The target is the DNA-binding transcriptional regulator Nlp from an unclassified Candidatus Accumulibacter, or possibly one domain of it.

Target sequence: MEPADIQCALKKARTSQAEIARKLGVSPTTVTYVVTGKSTSRRIATAIAAATGLTLDVLWPGRYSTPKETA

Starting nanobody, numbered sequentially along its chain: QVQLQESGGGLVQPGGSLTLSCAASGYTGIVLFDGWFRQAPGKENEGVAAINLMTDRLTYADSVKGRFTISRDNAKDTVYLRMNSLKPEDTAIYYCASVLLDDYDGRAYTYWGQGTQVTVSS

A model of the two together, with the target as the first chain:
Amino acid sequence: MEPADIQCALKKARTSQAEIARKLGVSPTTVTYVVTGKSTSRRIATAIAAATGLTLDVLWPGRYSTPKETA
Amino acid sequence: QVQLQESGGGLVQPGGSLTLSCAASGYTGIVLFDGWFRQAPGKENEGVAAINLMTDRLTYADSVKGRFTISRDNAKDTVYLRMNSLKPEDTAIYYCASVLLDDYDGRAYTYWGQGTQVTVSS
Repeated sequence: MEPADIQCALKKARTSQAEIARKLGVSPTTVTYVVTGKSTSRRIATAIAAATGLTLDVLWPGRYSTPKETA
Repeated sequence: QVQLQESGGGLVQPGGSLTLSCAASGYTGIVLFDGWFRQAPGKENEGVAAINLMTDRLTYADSVKGRFTISRDNAKDTVYLRMNSLKPEDTAIYYCASVLLDDYDGRAYTYWGQGTQVTVSS
């Protein structure tokens, strides 16, 4: 998804990048960098995924690949 | 060690009300979801209500919408299920469950209480 589409999904979920930052105890800039893809954080990305009800692969295709489940 | 303990179950007449509590202790991080589940005899476990703690959004099973209310006292790490207009079909063991942000894999609750019985009968 494009950053604007991710921001729209957060708005539809009645939240924002600033709210996510507050809930996680991180700066709003840190969350913005993850949304725009300028940095990676599985923890912040997972919070955005949970807030929007979307998967990591829908939000950021190929960026947060799930580790193989086999040993 | 994370522990969840339900309370407030019991026997009630149809049309009655109960409030369940889930007291939590030992969380090691940010709670992502809290939920109530139930299992009636001979039936599969069913999600009843949930709180998304990233958005404060509440969700309910269609069978309980308008009758049940989930809420949370964040200071006490205690989750409530207020059940009104109870029906015999609501008879089940009710479980609370939770998952931390750092444990979340997209689907599963990781911590479960032992359950409390709710019986709705004349």

All structures and outcomes here come from computed predictions, not from measurements of binding.

Problem 1. The starting nanobody is the first reference, the design to beat. Its Leu53, in CDR2, makes a backbone hydrogen bond to the target's Lys23. How does L53N compare?

Solution. It ranks higher and becomes the reference. Asn53 keeps the same bond, so the contacts do not explain the gain. A polar side chain may simply suit this spot better.

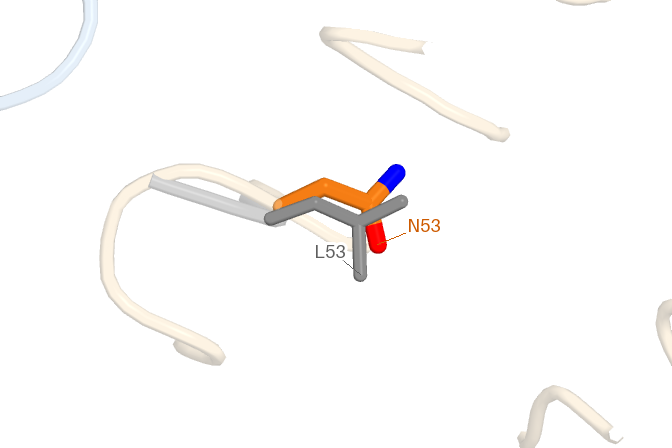
L53N, with no target residue near enough to draw; close-ups show old side chains in gray, new ones in orange and target residues in blue. Only one of the repeated predictions is pictured each time, with dashes for its possible hydrogen bonds; the description keeps to bonds found in a majority of the models.

Problem 2. Asp56 in the binder's CDR2 forms a salt bridge with the target's Lys23. What does D56Y do?

Solution. Predicted binding is much weaker. Tyr56 rests against Lys23, and the binder's Leu101 picks up the target's Leu24, but these contacts apparently cannot replace the charge pair.

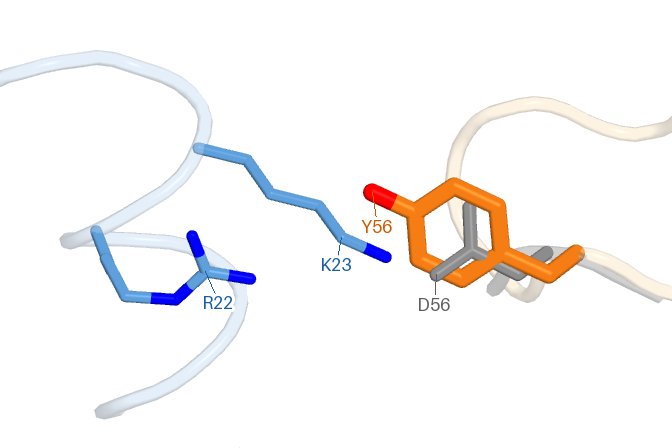
D56Y beside the target's Arg22 and Lys23.

Problem 3. The binder's Leu32, in CDR1, lies against Ala50 on a target helix. How does L32F fare?

Solution. It scores far below the reference. The binder can no longer be placed confidently, so there are no new contacts to interpret. A rigid ring may not fit where leucine does.

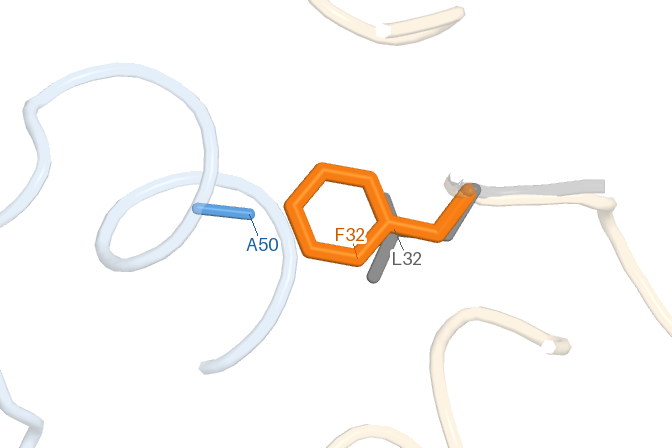
L32F with the target's Ala50.

Problem 4. Thr55 in the binder's CDR2 touches the target's Ala51. What follows from T55I?

Solution. The substitution is a predicted gain and joins L53N in the reference. Ile55 keeps Ala51 and reaches Thr15 in a target loop, although the binder's Met54 loses the target's Leu24. A fully nonpolar side chain probably suits the methyl groups of Ala51 and Thr15.

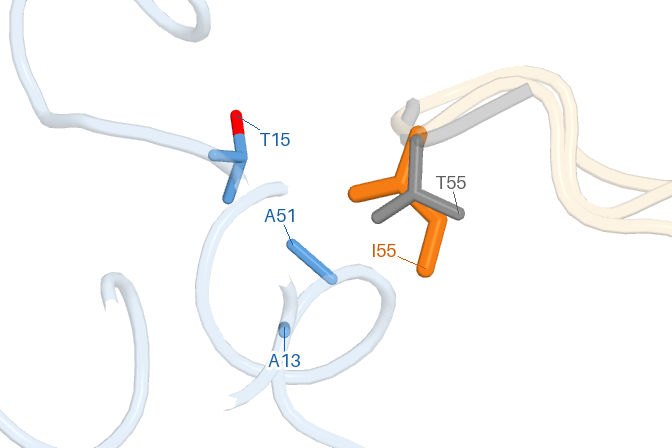
T55I near the target's Ala13, Thr15 and Ala51.

Problem 5. Leu101 in the binder's CDR3 sits against Arg43, Thr46 and Ala47 of a target helix. Where does L101H rank?

Solution. It ranks far lower. His101 keeps these partners and hydrogen-bonds to the Arg43 backbone, while the binder's Arg57 bonds to the backbone of the target's Ala13. However, the binder's Asp102 loses its salt bridge to Arg43. The new bonds seem not to compensate for that loss or for a polar ring in a hydrophobic position.

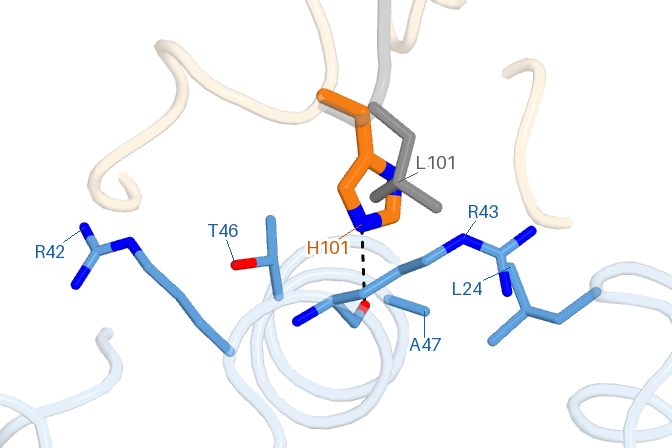
L101H among the target's Leu24, Arg43, Thr46 and Ala47.

Problem 6. With the binder's Leu101 still meeting the target's Arg43, Thr46 and Ala47, what happens with L101R?

Solution. The predicted loss is large, and no reliable binding arrangement emerges. A long, positive side chain is plausibly a poor match for a nonpolar patch next to Arg43.

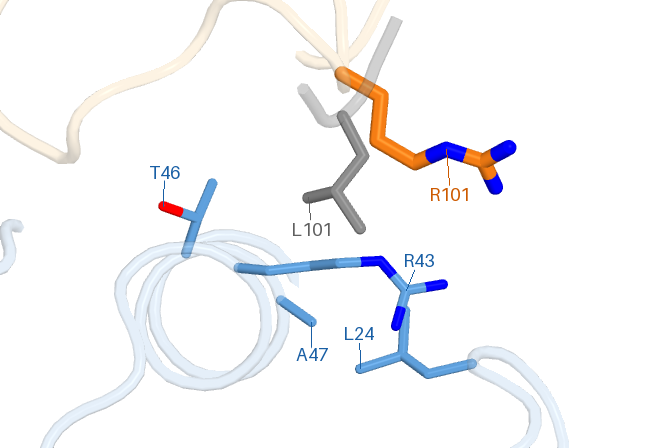
L101R with the target's Leu24, Arg43, Thr46 and Ala47.

Problem 7. The binder's CDR1 neighbors Leu32 and Phe33 both contact the target's Ala50. How does L32H/F33Y compare?

Solution. The pair is far inferior by the score, and the binder's placement is uncertain. Both substitutions bring polar groups to a methyl side chain, which may be costly, but this round cannot separate their effects.

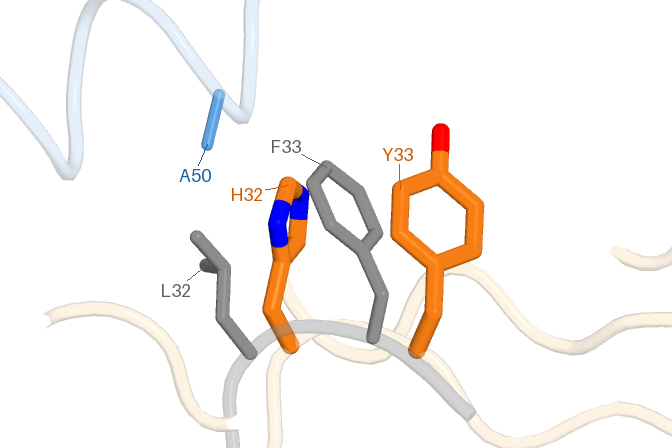
L32H/F33Y with the target's Ala50.

Problem 8. The binder's Ile30, in CDR1, touches the target's Leu24, and its Tyr104, in CDR3, touches the target's Thr46. What does I30F/Y104D do?

Solution. It scores above the reference, and both substitutions are carried forward. The binder shifts, with Phe30 covering Lys23 as well as Leu24 and Asp104 making no lasting contact. In CDR3, Asp103 replaces Asp102 as the salt-bridge partner of the target's Arg43, and the Gly106 backbone hydrogen-bonds to Thr46. The binder's Leu101 loses the target's Ala47, and its Arg107 approaches the target's like-charged Arg42. The rearrangement may be favorable overall, but neither substitution can be credited alone.

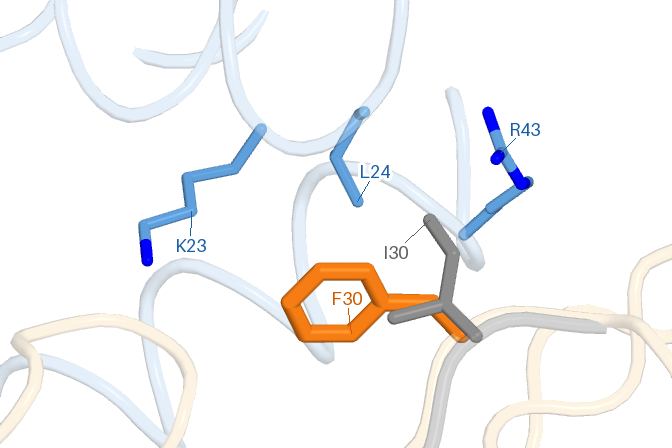
I30F near the target's Lys23, Leu24 and Arg43.

Problem 9. The binder's Phe30 now lies across the target's Lys23 and Leu24. How does F30W fare?

Solution. Predicted binding is weaker. Trp30 touches the same residues, so the contacts offer no explanation, though its larger ring may be harder to accommodate.

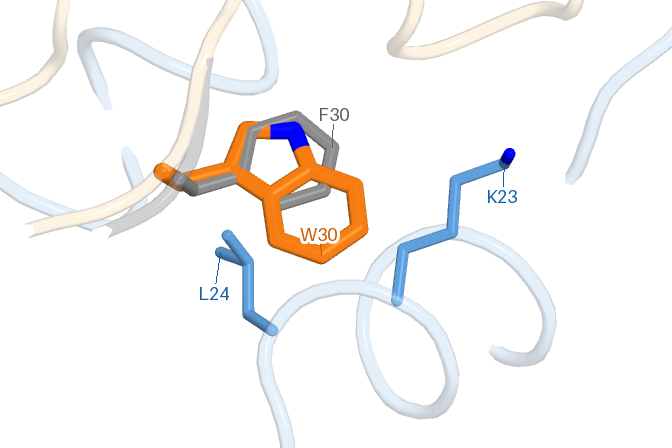
F30W against the target's Lys23 and Leu24.

Problem 10. The binder's Ile55 spans the target's Thr15 and Ala51. What is the effect of I55V?

Solution. It scores about level with the reference, which stays. Val55 keeps both partners, and the binder's Arg57 hydrogen-bonds to the backbone of the target's Ala13. Either branched, nonpolar side chain seems adequate.

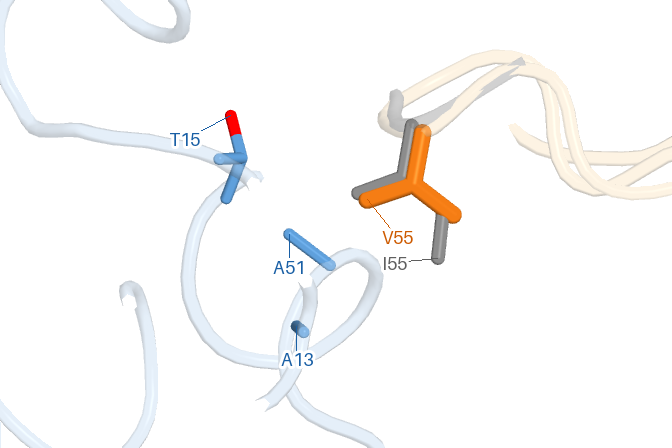
I55V near the target's Ala13, Thr15 and Ala51.

Problem 11. Asp103 in the binder's CDR3 forms a salt bridge with the target's Arg43. What does the charge reversal D103R do?

Solution. The rank is essentially unchanged, and Asp103 is retained. Arg103 only grazes Arg43. The bridge apparently contributes little, perhaps because it is exposed to water, where a flexible arginine can also turn away.

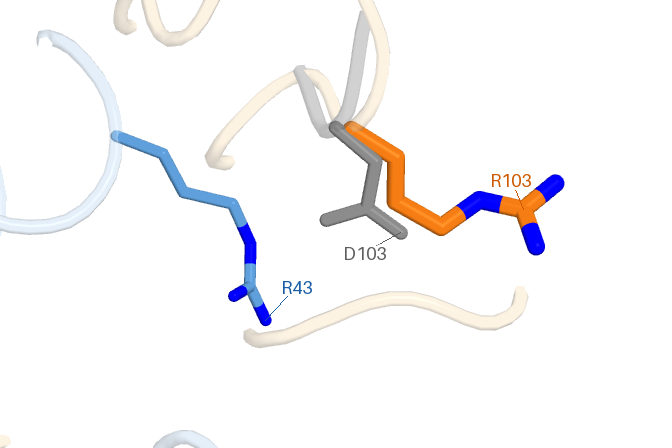
D103R with the target's Arg43.

Problem 12. The binder's Ile55 contacts the target's Thr15 and Ala51, while its Leu101 contacts Arg43 and Thr46. Where does I55V/L101I rank?

Solution. It ranks lower. Val55 keeps its partners, the Arg57 bond to Ala13 reappears, and Ile101 adds the target's Ala47. Since I55V alone is neutral, L101I is the likelier cause. Branching nearer the backbone may fit less well despite the extra contact.

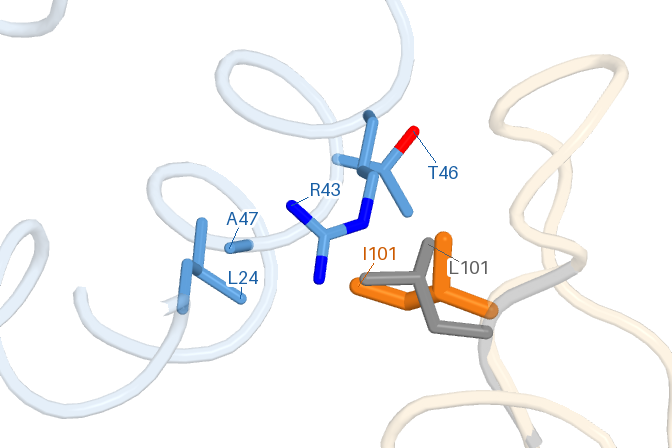
L101I among the target's Leu24, Arg43, Thr46 and Ala47.

Problem 13. The binder's Phe33 rests on the target's Ala50, and its Asp56 pairs with the target's Lys23. How does F33Y/D56Q compare?

Solution. The result is a large predicted loss. The binder shifts, leaving Tyr33 and Gln56 scarcely in contact with those partners. Its Phe30 and Asn53 also let go of Lys23, and its Met54 loses the target's Ile20. In CDR3, Leu101 gains the target's Leu24 and Ala47, and Asp102 regains Arg43. Losing the Asp56 charge is a plausible cause, as in round 2, but F33Y may contribute.

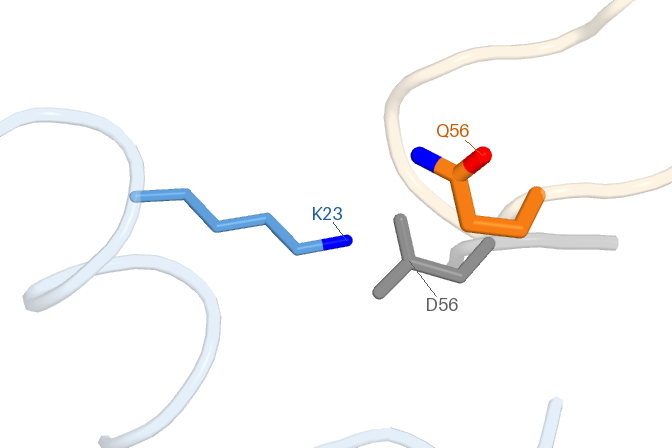
D56Q with the target's Lys23.

Problem 14. The binder's Leu32 touches the target's Ala50. What follows from L32Y?

Solution. The design is far inferior by the score. Tyr32 spreads over the target's Thr46, Ala47 and Ala50, while the binder's Leu101 loses Thr46. The ring may crowd this stretch of helix, consistent with the result for phenylalanine.

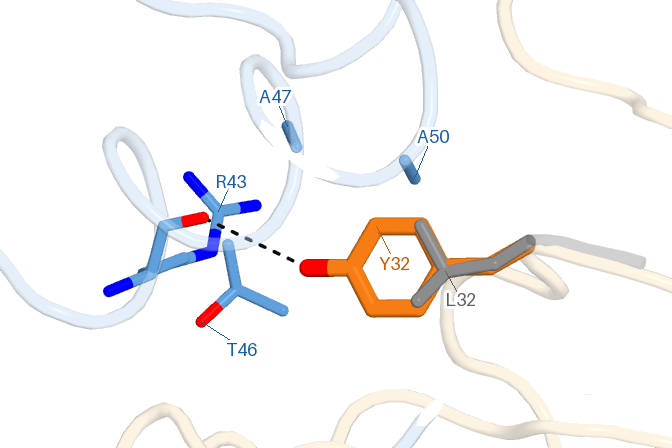
L32Y near the target's Arg43, Thr46, Ala47 and Ala50.

Problem 15. The binder's Asp103 is paired with the target's Arg43. How does D103E fare?

Solution. Predicted binding is about the same, so the reference stands. Glu103 keeps the salt bridge and also lies along Arg43. Together with round 11, this suggests a position tolerant of both length and charge.

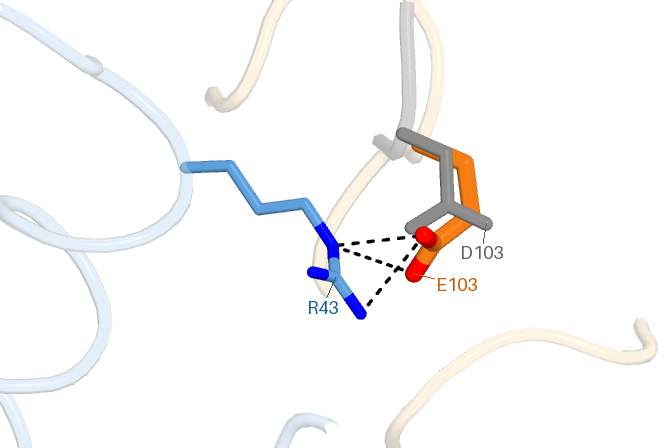
D103E with the target's Arg43.

Problem 16. The binder's Phe30 contacts the target's Lys23 and Leu24. What does F30V do?

Solution. It roughly ties with the reference, and Phe30 stays. Val30 touches only Leu24, so the ring's contact with Lys23 looks dispensable. This also cautions against attributing the gain in round 8 to phenylalanine.

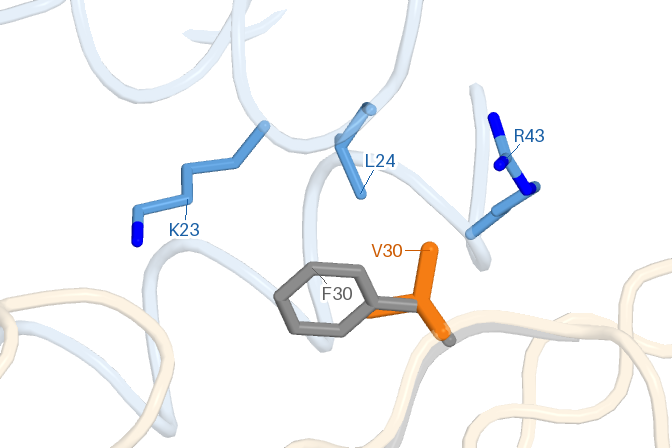
F30V near the target's Lys23, Leu24 and Arg43.

Problem 17. The binder's Leu32 meets the target's Ala50, and its Asn53 backbone hydrogen-bonds to the target's Lys23. Where does L32Y/N53D land?

Solution. It scores far below the reference. Tyr32 touches Ala50 and Asp53 keeps the backbone bond, but the binder's Phe33 loses Ala50. L32Y alone already brings a large predicted loss, so the effect of N53D remains unclear.

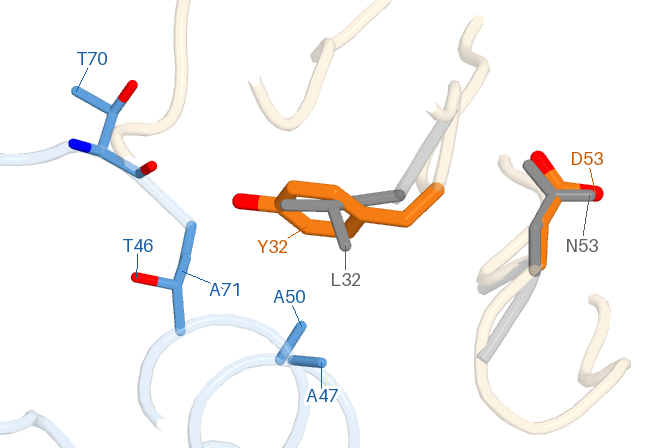
L32Y/N53D with the target's Thr46, Ala47, Ala50, Thr70 and Ala71.

The best design is the reference from round 8, carrying I30F/L53N/T55I/Y104D. It ranks far higher than the start, and its interface is predicted with confidence.

Final sequence: QVQLQESGGGLVQPGGSLTLSCAASGYTGFVLFDGWFRQAPGKENEGVAAINNMIDRLTYADSVKGRFTISRDNAKDTVYLRMNSLKPEDTAIYYCASVLLDDDDGRAYTYWGQGTQVTVSS

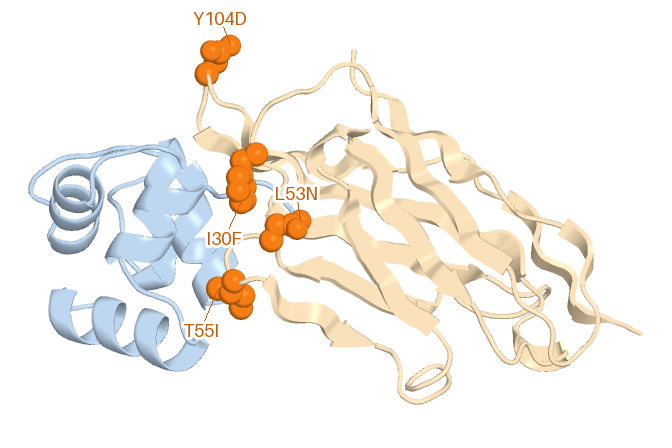
The final complex, with the target in pale blue, the binder in pale orange and side chains that differ from the start as orange spheres.

The predictions favor a binder that covers the target's nonpolar helical surface with closely fitting side chains and pairs an acid with Lys23. In CDR1, Leu32 and Phe33 share the target's Ala50. Leucine is preferred over every ring tried at position 32, and the designs containing Tyr33 rank far lower, although that substitution is never tested alone. Position 30, beside the target's Leu24, accepts phenylalanine or valine more readily than tryptophan.

In CDR2, the favored pattern is Asp56 for the salt bridge, asparagine at position 53, and isoleucine or valine at position 55 against the target's Thr15 and Ala51. Met54, which contacts the target's Ile20, Lys23, Ala47 and Ala51, and Asn52, which bonds to the Ala50 backbone, are central but never varied.

In CDR3, the predictions favor Leu101 against the target's Arg43 and Thr46, with position 103 free to vary in charge. Asp104 is supported only in combination with Phe30. The changes to avoid are rings at position 32, removal of the Asp56 charge, and histidine, arginine or probably isoleucine at position 101, even where they add contacts.